# Fitting a minibinder to the regulatory chain of aspartate carbamoyltransferase

One lysine stands out at this site on the regulatory chain of aspartate carbamoyltransferase: it places a positive charge beside a largely hydrophobic stretch of β-sheet.

Target sequence: MSELKVKAIKDGTVIDHIPAGKGLKVIDILHLNRSNGVLLLASNVESGKLGRKDIVKVEDRFLDEDEVNRIALIAPSATVNIVKDYRVVEKFKVRIPDEITGILRCANPNCVSNHEYTVPRFHVLSRNPLKVRCHYCERTMEGEEITNNL

Starting binder, 94 residues: GITREELEEMMEEMREEMMEEFGIEDFEVESLTIFMYDDPDGESSDEDSFTVSFGNQSVTAPRSNVAPLRGTSNGEPMLFMRIVTDADAAARQQ

The predicted pose of the binder on its target:
């Protein structure tokens, strides 16, 4: 059985191959619930590649790589399709950059980034398993420490 | 409120729409929840919002029309959800 084809939108972004159960968090991280237009979510859909997946469609918003890399921590398998006039004009995969800024809080409550208006910064130590180190206090974080602090 | 028959008709229409939109061939509806932005009578609050949850994830959609449709496909729970944003709701008010 071939994988079911997802219907194109006129203009906007389709985020496909989101790990099942993460689509609501993707919407939250990218603030898609505050965009003009219509937002659609299908959660826990069959996927040939992932077994199960979530799919998000947002009308009239065109995400770029810097925006989409914000979800790489929770949806590393995600692909982003930029659609114009019912055609995919750009397609790319999320990736975890070498340095993560802004979206991840340090798990050390004594870190300066939790007490000051300091942009959180993390250096990626490994990608499989994902491990990071805070720039300021050098606290390392992995697993649920990362996902619980997004 | 709406009648049971009206809700069942809306559920079937939404089911068909979402199956076509996402290319799903088999989906058994369990529930449809309808949250709609009502026209304020001069006392509306900007903090009117609701939260939709599925598994251990959630999203809050302030001043939006939202219709989560829950069901199963091949014995697995599924959620379809449509959010219409505050900007679209305000545009429809004029």
């Amino acid at each position: 059985m071939s994988e079911l084809k997802v219907k194109a939108i006129k203009d906007g972004t389709v985020i496909d191959h989101i790990p099942a159960g993460k689509g609501l968090k993707v919407i939250d991280i990218l603030h898609l619930n505050r965009s003009n237009g219509v937002l659609l979510l299908a959660s826990n859909v069959e996927s040939g590649k992932l077994g199960r997946k979530d799919i998000v469609k947002v009308e009239d918003r065109f995400l770029d790589e810097d925006e989409v890399n914000r979800i790489a921590l929770i949806a590393p398998s995600a692909t982003v399709n930029i659609v114009k006039d019912y055609r995919v004009v750009e397609k790319f995969k999320v990736r975890i950059p070498d340095e993560i800024t802004g979206i991840l809080r340090c798990a050390n409550p004594n870190c300066v980034s939790n007490h000051e208006y300091t942009v959180p910064r993390f250096h990626v130590l490994s990608r499989n398993p994902l491990k990071v180190r805070c720039h300021y206090c050098e606290r390392t974080m992995e697993g649920e420490e990362i996902t619980n602090n997004l | 409120g709406i009648t049971r028959e009206e809700l069942e008709e809306m559920m079937e229409e939404m089911r068909e729409e979402m199956m076509e939109e996402f290319g799903i061939e088999d989906f058994e509806v369990e529930s449809l929840t309808i949250f709609m932005y009502d026209d304020p009578d001069g006392e509306s609050s900007d903090e009117d919002s609701f939260t939709v949850s599925f598994g251990n994830q959630s999203v809050t959609a302030p001043r939006s029309n939202v219709a989560p449709l829950r069901g199963t496909s091949n014995g697995e729970p599924m959620l379809f959800m449509r959010i219409v944003t505050d900007a679209d709701a305000a545009a429809r008010q004029q």

All structures and binding changes here come from computation, and none is measured.

That lysine, target Lys57, meets the binder's first helix, while the binder's fifth strand pairs with the target backbone at Leu39, Leu41 and Ser43. Every swap is made in the binder, and each mutant is compared with the baseline, the best design so far.

## 1. p.Glu21Lys

The p.Glu21Lys swap is a large predicted loss for binding. Binder Glu21, in the first helix, forms a salt bridge with target Lys57, whereas the mutant has no reliable placement on the target. The likely cause is that two positive charges now face each other. The starting design remains the baseline.

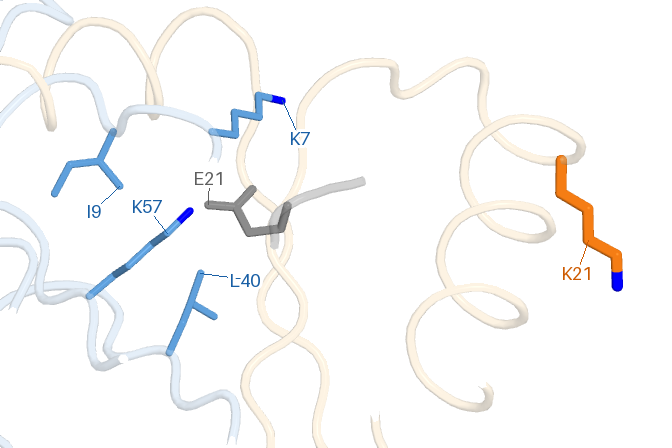
The p.Glu21Lys swap overlaid on the baseline pose, with the old side chain gray, the new one orange, and target Lys7, Ile9, Leu40 and Lys57 blue. Throughout, dashed lines are the polar contacts of just the one model drawn; the text follows the consensus of the predictions, so the two can differ.

## 2. p.Gly23Val

With p.Gly23Val, predicted binding comes out far weaker than for the baseline. Binder Gly23 sits in the loop after the first helix and makes no lasting target contact, so lost contacts do not explain why the complex becomes uncertain. Glycine permits backbone angles that valine resists, and this loop may need them. Glycine stays.

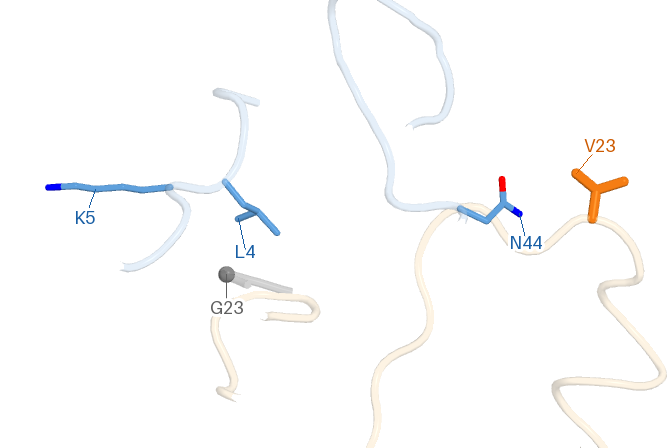
The p.Gly23Val swap overlaid on the baseline pose, with target Leu4, Lys5 and Asn44.

## 3. p.Ala87Gln

If p.Ala87Gln is introduced, binding is predicted to stay about the same. Binder Ala87, in the second helix, rests against target Asn36. The longer glutamine only grazes target Arg34 and Asn36, suggesting that it finds little to hold on this loop. The swap is not kept.

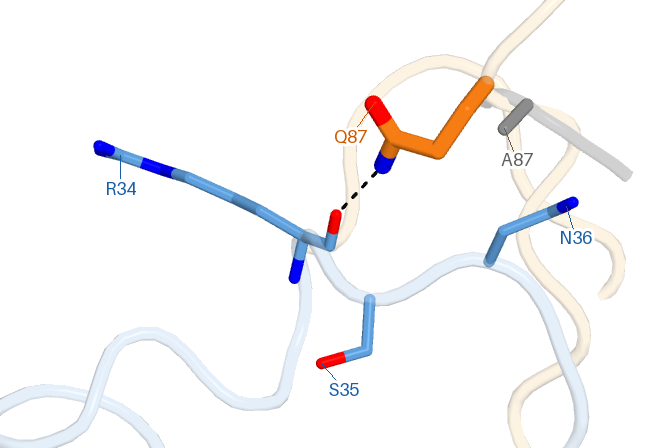
The p.Ala87Gln swap with target Arg34, Ser35 and Asn36.

## 4. p.Phe22Tyr + p.Ser58Val + p.Thr85Asn

After p.Phe22Tyr + p.Ser58Val + p.Thr85Asn, modelled binding deteriorates sharply. In the baseline, Phe22 of the first helix nestles against target Leu40, Ala42 and Ile55. Binder Ser58, in the third strand, brushes target Leu24, and binder Thr85, in the fifth, touches target Ser35 and shares a backbone hydrogen bond with Gly37.

The mutant cannot be placed with confidence and is dropped. Pushing tyrosine's hydroxyl into a hydrophobic patch could be costly, but any of the three swaps might be responsible.

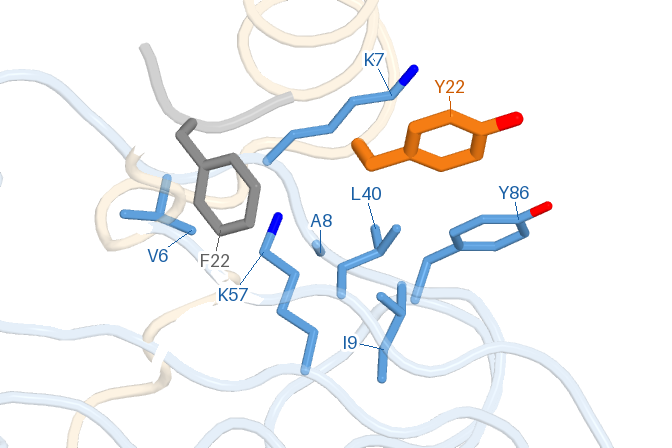
The p.Phe22Tyr swap overlaid on the baseline pose, with target residues including Val6, Ile9, Leu40 and Lys57.

## 5. p.Met14Phe + p.Glu76Gln + p.Thr85Arg

With p.Met14Phe + p.Glu76Gln + p.Thr85Arg, the binder is predicted to hold the target more avidly. Binder position 14, in the first helix, has no consistent target contact before or after. In the fifth strand, Gln76 lies against target Arg52 just as glutamate does, while the main contact of position 85 shifts from target Ser35 and Gly37 to Arg34. Binder Met18 also gains packing against target Leu40.

The added hydrophobic contact may help, though no single swap can take the credit. All three enter the baseline.

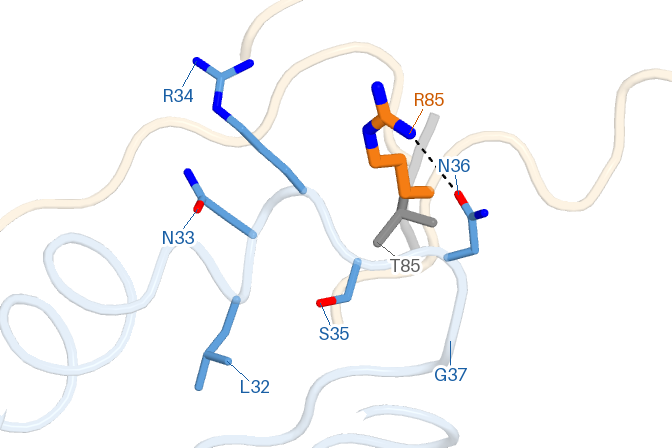
The p.Thr85Arg swap with the target segment from Leu32 to Gly37.

## 6. p.Gln57Asp

For the p.Gln57Asp mutant, we'd expect binding to be weaker than the baseline's. Binder Gln57, in the third strand, leans on target Leu24. Aspartate gives that up for a salt bridge with target Lys22 and packing against Lys25. The new charge pair apparently fails to repay the contact that the shorter side chain loses, and glutamine stays.

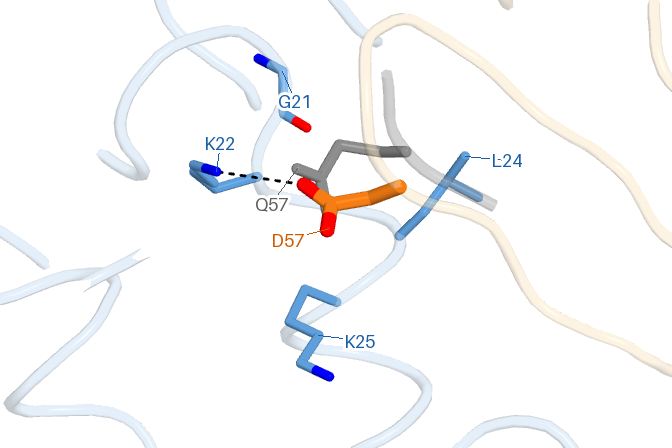
The p.Gln57Asp swap with target Gly21, Lys22, Leu24 and Lys25.

## 7. p.Phe80Gln

The p.Phe80Gln swap is a heavy loss for computed binding. Binder Phe80 covers target Ala42 from the middle of the paired fifth strand. With glutamine, no dependable bound arrangement emerges, plausibly because a polar amide is a poor partner for alanine's methyl group. The baseline is unchanged.

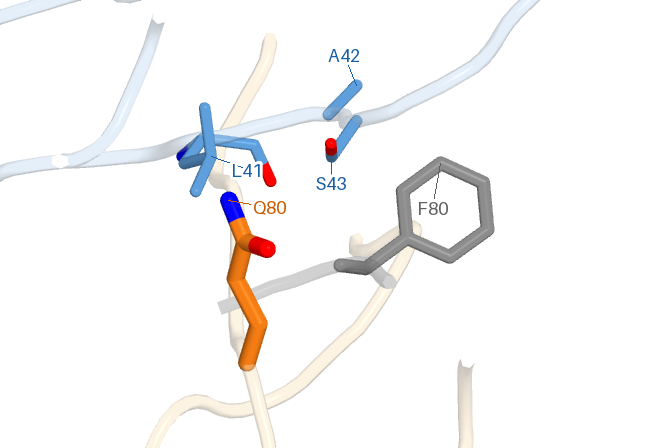
The p.Phe80Gln swap overlaid on the baseline pose, with target Leu41, Ala42 and Ser43.

## 8. p.Glu20Leu + p.Ser73Thr + p.Gln76Phe

With p.Glu20Leu + p.Ser73Thr + p.Gln76Phe, predicted binding comes out much weaker than for the baseline. Beforehand, Glu20 in the binder's first helix forms a salt bridge with target Lys7. Binder Gln76 presses against target Arg52, which Ser73 in the fourth strand only skims.

The mutant's position on the target is uncertain. Offering hydrophobic side chains to two charged target residues may be the trouble, but the effects cannot be separated. None of the swaps is kept.

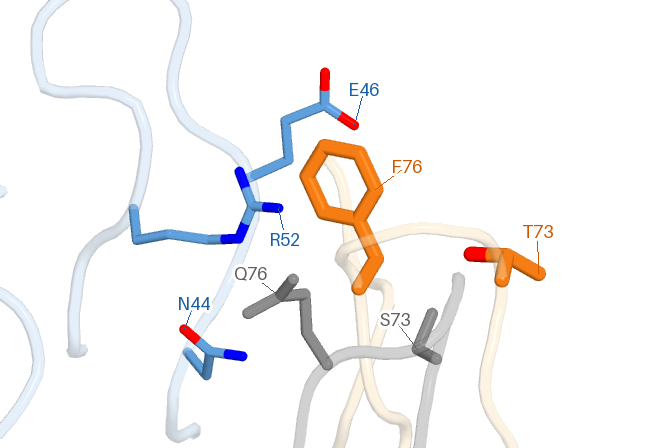
The p.Gln76Phe and p.Ser73Thr swaps with target Asn44, Glu46 and Arg52.

## 9. p.Phe80Leu

If p.Phe80Leu is introduced, binding is predicted to improve. Binder Leu80 keeps phenylalanine's contact with target Ala42, and the gain comes even though binder Glu20 loses its salt bridge to target Lys7. Together with the glutamine mutant, this suggests that the position needs a hydrophobic side chain, and that leucine fits more comfortably than an aromatic ring. Leu80 joins the baseline.

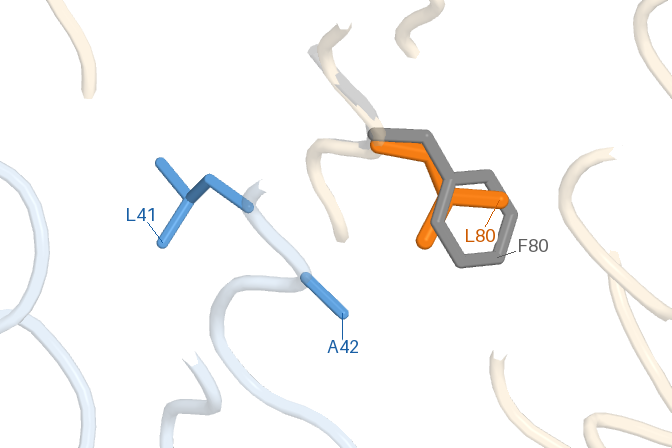
The p.Phe80Leu swap with target Leu41 and Ala42.

## 10. p.Gln57Ala + p.Thr60Leu + p.Leu80Ala

After p.Gln57Ala + p.Thr60Leu + p.Leu80Ala, modelled binding falls steeply. In the baseline, Gln57 touches target Leu24, Thr60 in the same strand makes a backbone hydrogen bond to target Asn33, and Leu80 covers target Ala42.

The mutant yields no convincing complex and is set aside. The two alanines probably remove useful packing, although the swap at position 60 may also contribute.

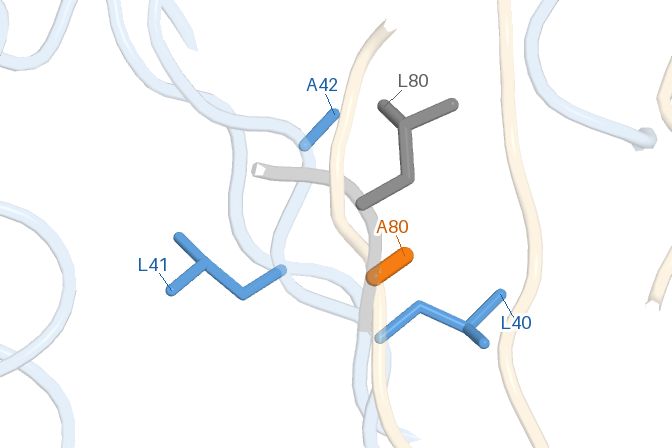
The p.Leu80Ala swap with target Leu40, Leu41 and Ala42.

## 11. p.Pro68Thr

With p.Pro68Thr, the binder is expected to grip the target more avidly. Neither residue makes a lasting target contact from this spot in the fourth strand, and the changes appear elsewhere. Binder Met10 now meets target Met1 and Leu4, and binder Phe14 also reaches Leu4. In exchange, binder Glu21 and Arg82 lose their packing against target Leu40 and Val38, respectively, and binder Arg85 is left without a backbone hydrogen bond to target Gly37.

Proline lacks a backbone NH and often distorts strands, whereas threonine suits them, so the fold may settle differently against the target. Thr68 is carried forward.

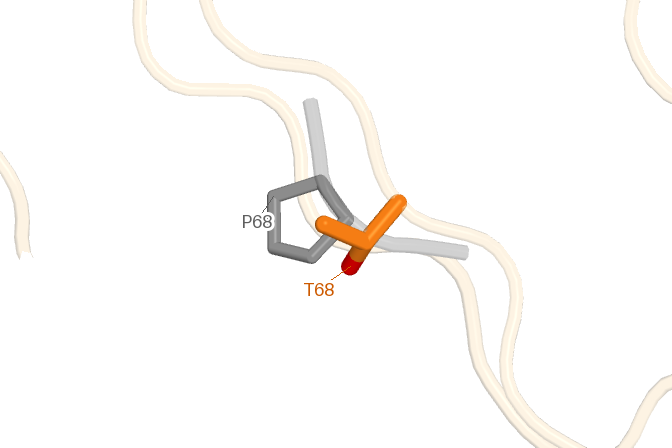
The p.Pro68Thr swap, with no target residue near enough to be drawn.

## 12. p.Phe22Met

For the p.Phe22Met mutant, we'd expect binding to be on par with the baseline's. Methionine touches the same target residues as binder Phe22 now does: Leu40, Leu41, Ala42, Ile55 and Lys57. Binder Glu21 also picks up target Ala8. A flexible hydrophobic chain seems able to stand in for the ring, but it offers no clear advantage, and Phe22 stays.

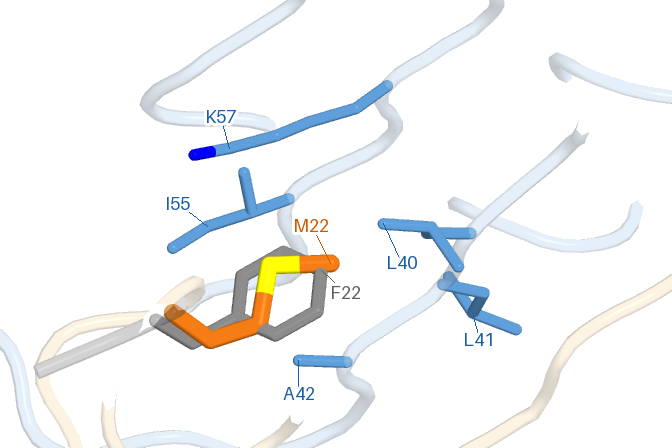
The p.Phe22Met swap with target Leu40, Leu41, Ala42, Ile55 and Lys57.

## 13. p.Arg82Met

The p.Arg82Met swap is predicted to be binding-neutral. Binder Arg82, in the fifth strand, hydrogen-bonds to the backbone of target Glu3 and Lys5 while lying against Leu4 and Leu40. Methionine loses those bonds, keeps both leucine contacts and adds target Val38, which binder Val84 stops touching. Hydrophobic packing may make up for the missing bonds. The baseline retains arginine.

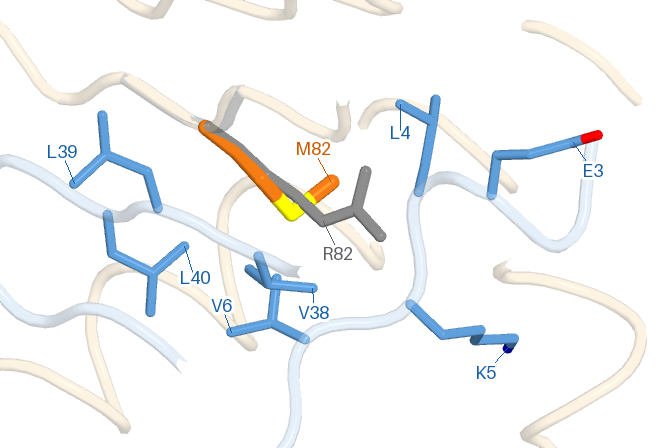
The p.Arg82Met swap with target Glu3 to Val6 and Val38 to Leu40.

## 14. p.Pro77Tyr + p.Leu79Ile + p.Arg82Val

With p.Pro77Tyr + p.Leu79Ile + p.Arg82Val, computed binding comes out weaker than for the baseline. Fifth-strand positions 77 and 79 keep their backbone hydrogen bonds to target Asn44 and Ser43. Binder Val82, however, retains only target Leu40, losing Leu4 and arginine's hydrogen bonds.

Binder Met10 and Phe14 also let go of target Leu4, and binder Ile24 of target Val45. New contacts from binder Glu21, Met36 and Phe54 to target Leu40, Leu4 and Leu24, respectively, apparently do not compensate. Valine may be too short where arginine and methionine both serve, but it is not tested alone. The mutant is dropped.

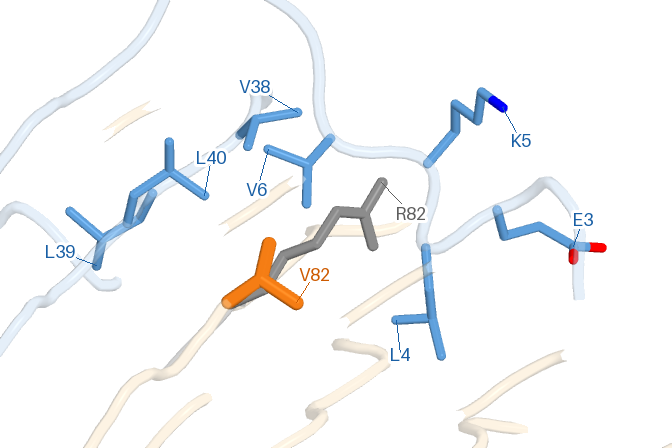
The p.Arg82Val swap with target Glu3 to Val6 and Val38 to Leu40.

## 15. p.Gln57Glu

If p.Gln57Glu is introduced, predicted binding stays about the same. Like aspartate, binder Glu57 forms a salt bridge with target Lys22 and touches Lys25, but with one more methylene it also keeps glutamine's contact with Leu24. Reaching that leucine therefore seems to matter more than adding a charge pair. Gln57 stays.

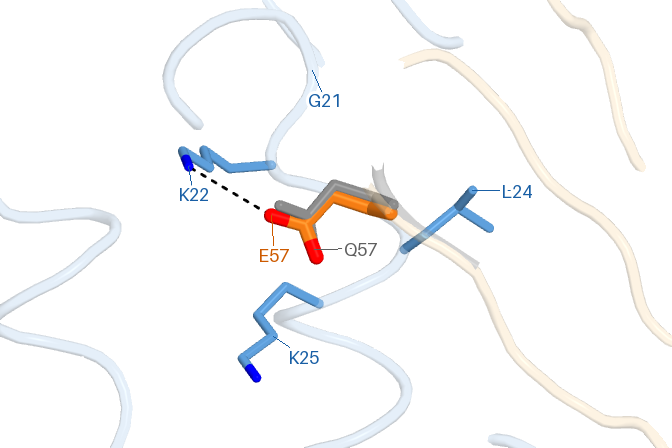
The p.Gln57Glu swap with target Gly21, Lys22, Leu24 and Lys25.

## What this target wants from a binder

The best design overall is mutant 11, which carries p.Met14Phe + p.Pro68Thr + p.Glu76Gln + p.Phe80Leu + p.Thr85Arg. Its interface is modelled with confidence, and its predicted binding is far better than the starting design's.

Final sequence: GITREELEEMMEEFREEMMEEFGIEDFEVESLTIFMYDDPDGESSDEDSFTVSFGNQSVTAPRSNVATLRGTSNGQPMLLMRIVRDADAAARQQ

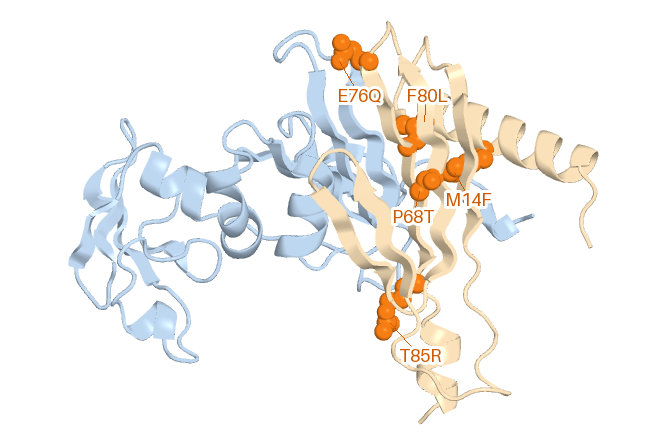
The whole final complex, with the target pale blue, the binder pale orange, and side chains that differ from the start as orange spheres.

The predictions favor a binder strand whose positions 79, 81 and 83 pair with the backbone of target Ser43, Leu41 and Leu39. Along it, position 80 wants a hydrophobic side chain over target Ala42, with leucine the best of those tried, and position 82 suits a long one, arginine or methionine, that spans target Leu4 and Leu40.

Elsewhere in the binder, they favor glutamate at 21 facing target Lys57, phenylalanine or methionine at 22 on the hydrophobic patch, and glutamine or glutamate at 57 reaching target Leu24. Gly23 and Thr68 appear to help indirectly, while Phe14, Gln76 and Arg85 are supported only as a group.

They argue against lysine at 21, valine at 23, aspartate at 57 and glutamine at 80. Less certainly, because the evidence comes from combined swaps, they also discourage trimming positions 80 and 82 to small side chains or placing hydrophobic residues opposite target Lys7 and Arg52.